# Nanobody replacements against a bacterial SmpA/OmlA lipoprotein

The target is a bacterial lipoprotein SmpA/OmlA domain-containing protein.

Target sequence: MRRFAIAGALALLCACVTVGNKFDPAKADQLTPGTSTIADATRLLGPISAETNMPDGTKLLQWQYSRGTAVGTGSGAHMAILFDTQGRMVRIAHRSTTKVH

Starting nanobody and initial baseline, numbered sequentially along the chain: EVQLVESGGGTVQPGGSLRLSCEVSGTTSDILSMGWDRQAPGKQRELVATISNDGSIKYADSVKGRFAISRDKDKNTVYLEMNNLKPEDTAVYYCDVETYDRRFGITTRSWGQGTQVTVSS

Folding the sequences together gives this model.
Amino acid sequence: MRRFAIAGALALLCACVTVGNKFDPAKADQLTPGTSTIADATRLLGPISAETNMPDGTKLLQWQYSRGTAVGTGSGAHMAILFDTQGRMVRIAHRSTTKVH
Amino acid sequence: EVQLVESGGGTVQPGGSLRLSCEVSGTTSDILSMGWDRQAPGKQRELVATISNDGSIKYADSVKGRFAISRDKDKNTVYLEMNNLKPEDTAVYYCDVETYDRRFGITTRSWGQGTQVTVSS
């Protein structure tokens, strides 16, 4: 039974994979439309996962991560914030969190 | 959505060498460039090297002559050979890709999760 117990314990201990850089979506509540900058957003949320340059000169910045375990549990978050041509926050365009039990 | 998988980071002594690689997948958009950025603690993410689709290469001044970027178009993979590493090169290194969607005229730059490079005495 030591072989099964060791294998079971190792499976439980080894069980996390993260894609992207984890961030706390609630910190976006500290950002103020019209005032906060791209630098403020990256200070609070960490490095961006994507930057999309729109034809009108605005930018959409995205933060995204997901994390899963070998037992099928997981979590993730996605935040998309629109910035104007001067790098000031316009609005949160999308935010979501997920949890899989 | 585009996926970037970096590898090759680690800890080396000053003067040492590392080779980073990054495989890009999950995109139907045109790839305009691939490259590497880095972010040291407390600093902004900065360009290290980029290679454009036409083969043009740019380096940050601080790495010229020491780093070499290259690309394998068949595998959508970009490499960074880092030689004569210095303590100031310590950072998280991010693969980046620039894509263009012809249908909407949209350019997107995407970054991977990063790989740590540490140059320690």

All complexes are computer models, and the binding outcomes drawn from them are predictions rather than measurements.

## I106Y + R109K

I106Y + R109K: predicted binding improves over the baseline. In the binder's CDR3, I106 packs only against target T52, whereas Y106 also reaches M54 and P55. K109 retains the arginine's backbone hydrogen bond to target E51. The ring's wider coverage of nonpolar surface is a plausible cause, although the replacements are not separated. Both enter the baseline.

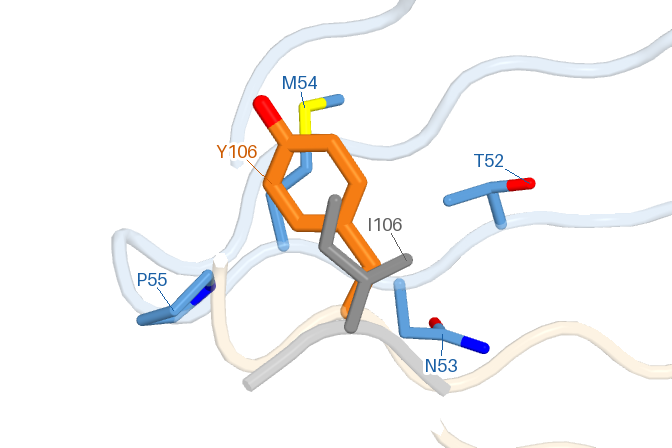
I106Y beside target T52, N53, M54 and P55, with the old side chain gray, the new one orange and target residues blue. Each close-up shows one of several predicted models, with close polar atoms joined by dashes; a bond that most other predictions lack is treated as absent in the text.

## G105Q + T107D

Introducing G105Q + T107D into the binder leaves its predicted affinity about the same. Like the glycine, Q105 only grazes target N53 and P55. Position 107 still bonds to N53 backbone to backbone, which needs no particular side chain. Neither replacement is kept.

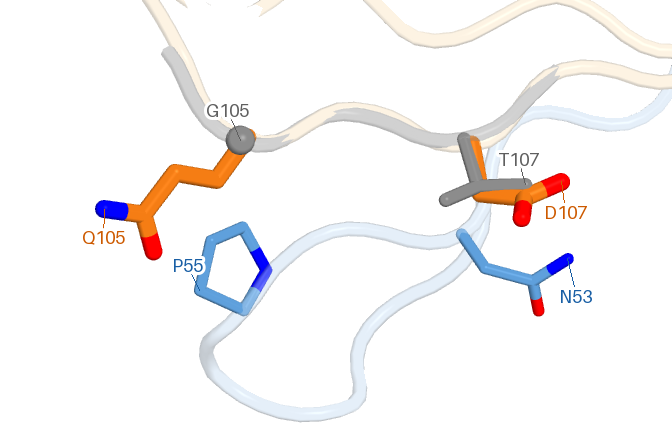
T107D and G105Q near target N53 and P55.

## S110V

Binding-wise, the S110V mutant is predicted to be improved. Both side chains at this CDR3 position merely brush target S49 and A50, so contacts do not explain the gain. Valine favors extended backbones and may steady the segment that pairs with the target strand. V110 joins the baseline.

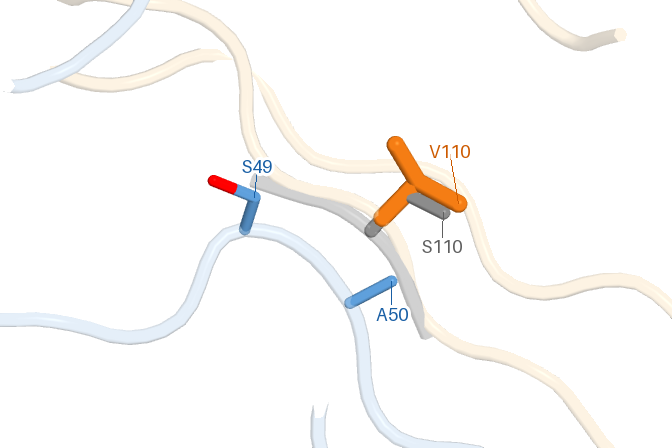
S110V near target S49 and A50.

## F104Y + Y106R + T108S

F104Y + Y106R + T108S is predicted to weaken binding. CDR3 position 104 stays marginal to target P55, and S108 preserves the hydrogen bond to target T52. R106 packs against T52 and M54 but loses P55. That loss may contribute, despite an added hydrogen bond from binder T107 to target N53. The baseline stands.

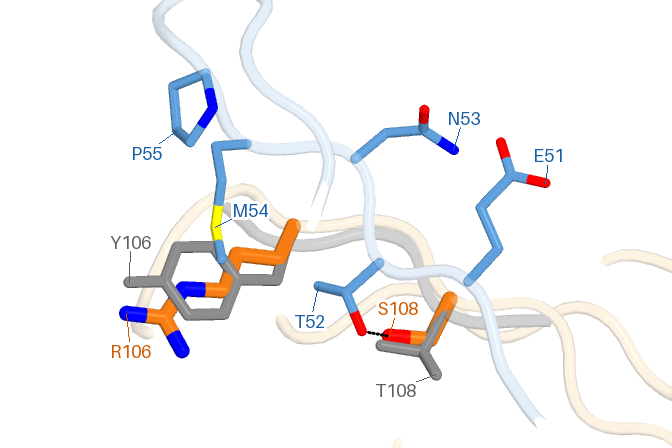
Y106R and T108S along target E51 to P55.

## G105L + Y106F + T108Y

G105L + Y106F + T108Y: predicted binding deteriorates sharply versus the baseline. The mutant has no reliable pose, so its contacts cannot be read. A bulky tyrosine may not fit where binder T108 bonds to target T52, but any of the replacements could be responsible. None is kept.

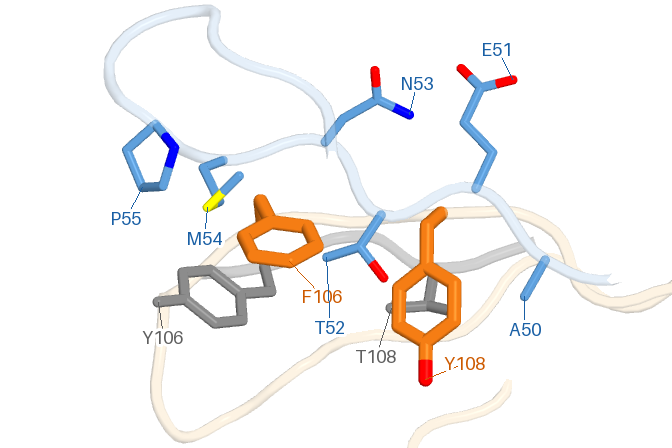
Y106F and T108Y, laid onto the baseline pose, along target A50 to P55.

## F104P + G105N + Y106F

Introducing F104P + G105N + Y106F lowers the binder's predicted affinity. F106 covers target T52, M54 and P55 as tyrosine does, positions 104 and 105 remain peripheral, and framework Q113 gains a backbone hydrogen bond to target N21. These contacts do not account for the decline; altered loop geometry might. The baseline is retained.

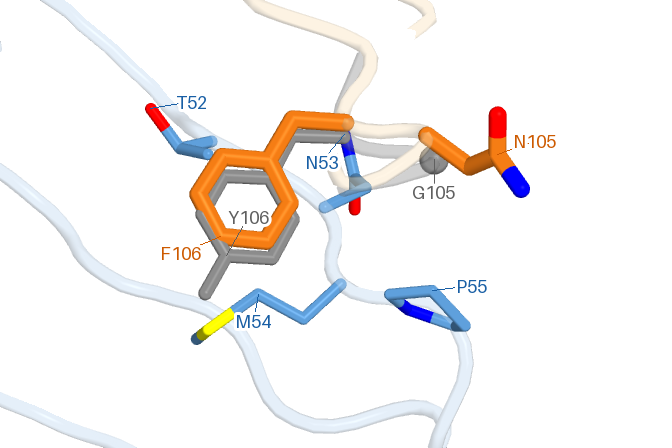
Y106F and G105N beside target T52 to P55.

## E98K + F104M + T107E

Binding-wise, E98K + F104M + T107E is a predicted improvement. CDR3 position 98 has no stable target contact before or after, M104 skims target P55 as phenylalanine does, and E107 keeps the backbone bond to target N53. Charge redistribution could matter, but the contacts single out no cause. All three are carried forward.

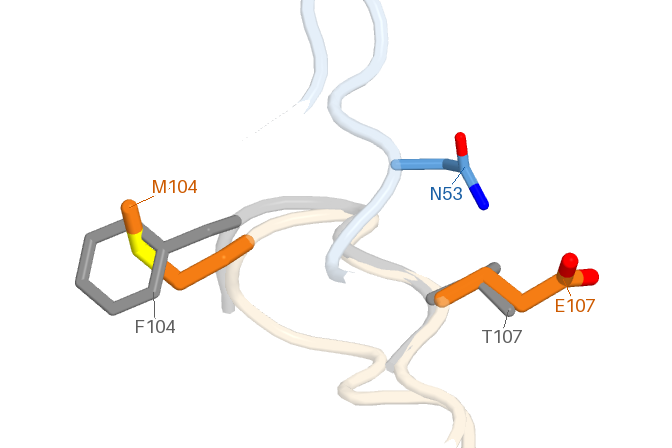
T107E and F104M, with target N53.

## M104L + K109F

M104L + K109F is predicted to weaken binding greatly, and no dependable pose emerges. In the baseline, binder M104 hardly meets target P55, while K109 pairs with the backbone of target E51. Losing a positive charge near that acidic residue is a possible explanation. Both replacements are dropped.

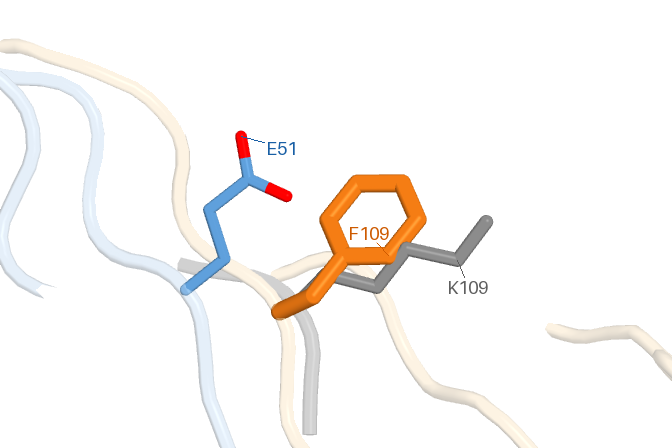
K109F, laid onto the baseline pose, with target E51.

## G105V + Y106F + V110P

G105V + Y106F + V110P: predicted binding falls far below the baseline, with no trustworthy pose. Proline at 110, opposite target S49 and A50, could distort the binder's paired strand, and valine restricts the backbone freedom that G105 allows. Neither effect is isolated, and the baseline stays.

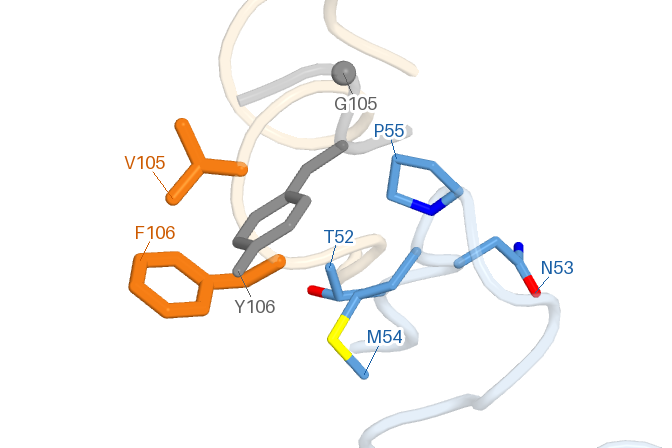
Y106F and G105V, laid onto the baseline pose, beside target T52 to P55.

## G105P + Y106F

Introducing G105P + Y106F lowers predicted affinity substantially. F106 preserves packing on target T52, M54 and P55, but P105 loses the glycine's slight contact with target N53. In the framework, Y94 loses its hydrogen bond to target N21, while Q113 gains bonds to target G20 and N21. A stiffened loop may seat the binder differently. The pair is not kept.

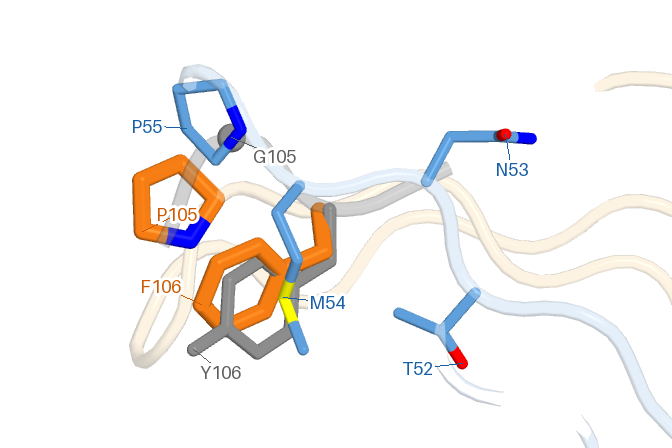
Y106F and G105P beside target T52 to P55.

## Y106K + T108K + K109E

Binding-wise, Y106K + T108K + K109E is predicted to be severely impaired. The binder adopts a different pose, and none of these positions keeps steady contact with the target's E51 to P55 stretch. Removing the ring, lengthening residue 108 and reversing the charge near E51 could each contribute. The baseline is unchanged.

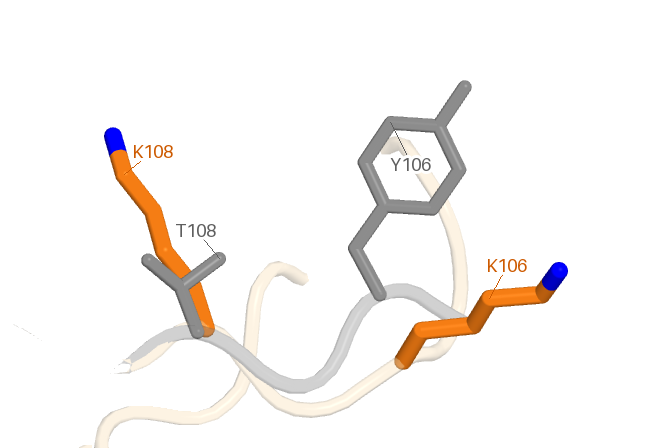
Y106K and T108K, with the old binder laid onto the new pose and no target residue close enough to draw.

## Y106P

Y106P is predicted to weaken binding drastically. Proline retains contact with target T52 but gives up M54 and P55. Binder Y94 trades its bond to target N21 for packing on P47, and binder Q113 gains bonds to G20 and N21. Lost ring coverage and a constrained backbone probably both count. Y106 stays.

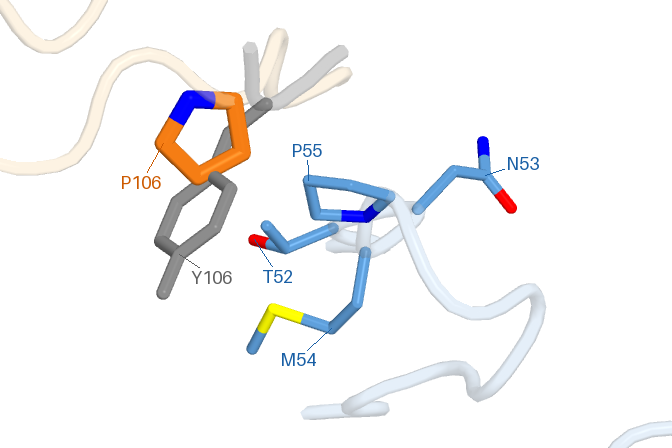
Y106P beside target T52 to P55.

## Y106I + E107H

Y106I + E107H: predicted binding deteriorates versus the baseline. I106 packs only on target M54, leaving T52 and P55, while H107 maintains the backbone bond to target N53. The smaller footprint at 106 is a likely factor, though the lost negative charge at 107 may also matter. Neither is adopted.

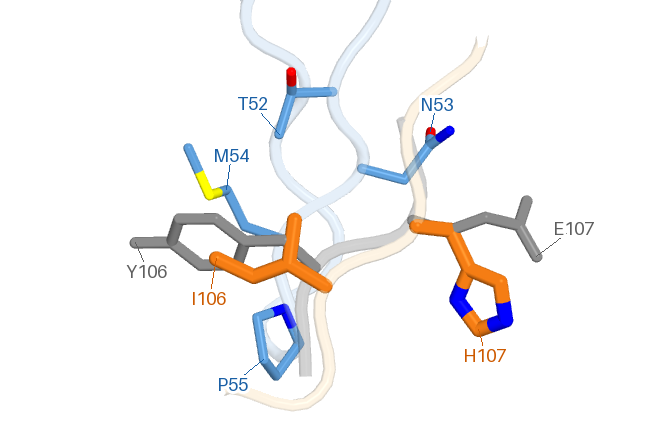
Y106I and E107H beside target T52 to P55.

## Y106L

Introducing Y106L lowers the binder's predicted affinity. Leucine reaches target T52 and P55 but misses M54, and the framework contacts rearrange as they do with Y106P. This single replacement suggests that hydrophobicity is not enough without the ring's span. Tyrosine is retained.

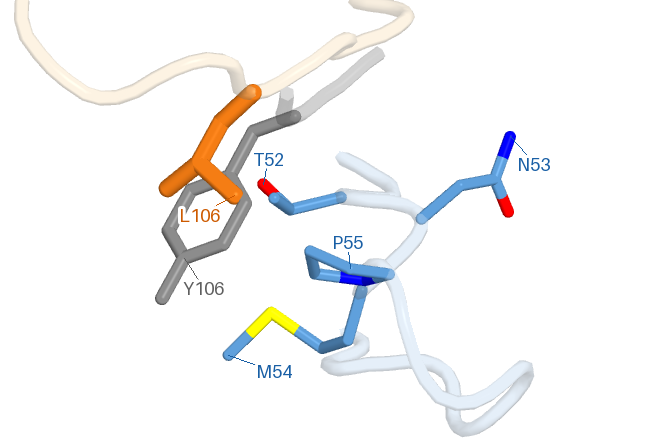
Y106L beside target T52 to P55.

## G105Y + Y106F + K109R

Binding-wise, G105Y + Y106F + K109R is predicted to be impaired. Y105 packs on target P55, which glycine only grazes, F106 matches the tyrosine's contacts, and R109 keeps the backbone bond to target E51. The added packing brings no net benefit, and the contacts leave the decline unexplained. The baseline stands.

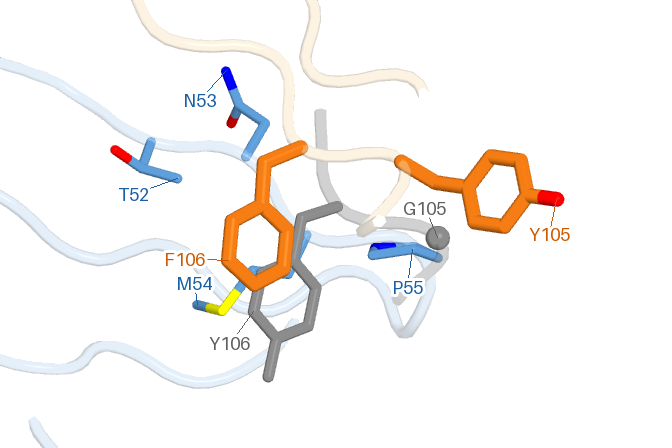
Y106F and G105Y beside target T52 to P55.

## M104L + K109I

M104L + K109I is predicted to weaken binding markedly. L104 remains marginal to target P55 and I109 keeps the backbone bond to E51, yet the pose shifts and binder Y94 loses its bond to target N21. A hydrophobic residue may suit 109 poorly, but as with K109F, M104L confounds the comparison. Neither is kept.

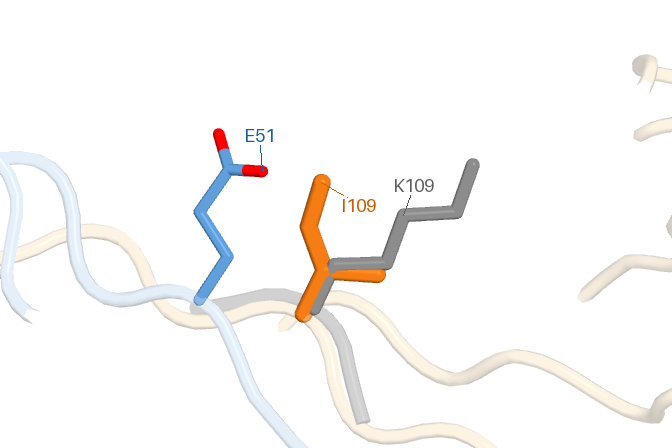
K109I with target E51.

## Y106D + K109E + V110I

Y106D + K109E + V110I: predicted binding deteriorates steeply, and the model finds no convincing pose. Aspartate is a poor match for the target's nonpolar M54 and P55, and glutamate may repel target E51. The milder change at 110 cannot be judged separately. The baseline is retained.

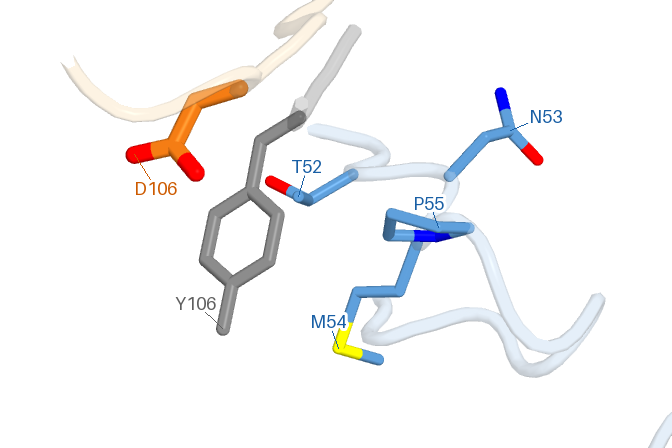
Y106D, laid onto the baseline pose, beside target T52 to P55.

## K109S

Introducing K109S lowers predicted affinity. The backbone bond to target E51 survives, but framework R45 and Y94 lose their bonds to target I48 and N21, while Q113 gains one to G20. The side chain at 109 therefore seems to matter, perhaps through its charge, although no salt bridge is modeled. K109 stays.

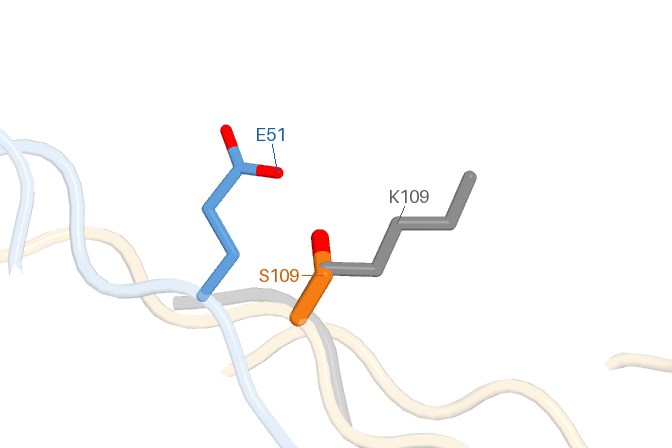
K109S with target E51.

## Final design and what the predictions favor

The best design carries E98K + F104M + I106Y + T107E + R109K + S110V. It is predicted to bind far better than the starting nanobody, with moderate confidence in the modeled interface.

Final sequence: EVQLVESGGGTVQPGGSLRLSCEVSGTTSDILSMGWDRQAPGKQRELVATISNDGSIKYADSVKGRFAISRDKDKNTVYLEMNNLKPEDTAVYYCDVKTYDRRMGYETKVWGQGTQVTVSS

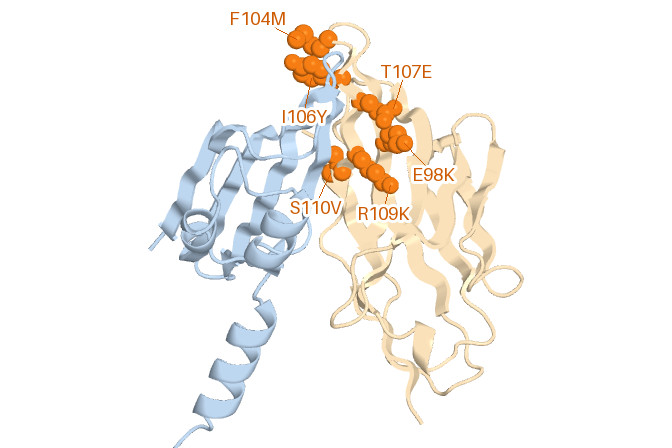
The final complex, with the target pale blue, the binder pale orange and side chains that differ from the start as orange spheres.

The predictions favor a binder that runs along the target's S49 to M54 strand, with binder E107, K109 and W111 pairing backbone to backbone with target N53, E51 and S49. Framework residues, never varied here, complete the interface: W111 packs on target I48, A50 and E51, R45 bonds to the I48 backbone, Y94 bonds to N21, and Q113 rests on V19 and G20.

Among binder side chains, the models prefer tyrosine at 106 to span target T52, M54 and P55, lysine at 109 and valine at 110. Threonine at 108 supplies a small hydrogen-bonding partner for T52. K98, M104 and E107 are supported only as a set.

The predictions disfavor nonaromatic residues at 106 and uncharged or acidic ones at 109. Proline within 104 to 110 and large residues at 108 also accompany predicted losses, though mostly alongside other replacements. Phenylalanine at 106 appears only in poorer mutants, but always with G105 replaced, so their effects remain unresolved and keeping both G105 and Y106 is the better-supported choice.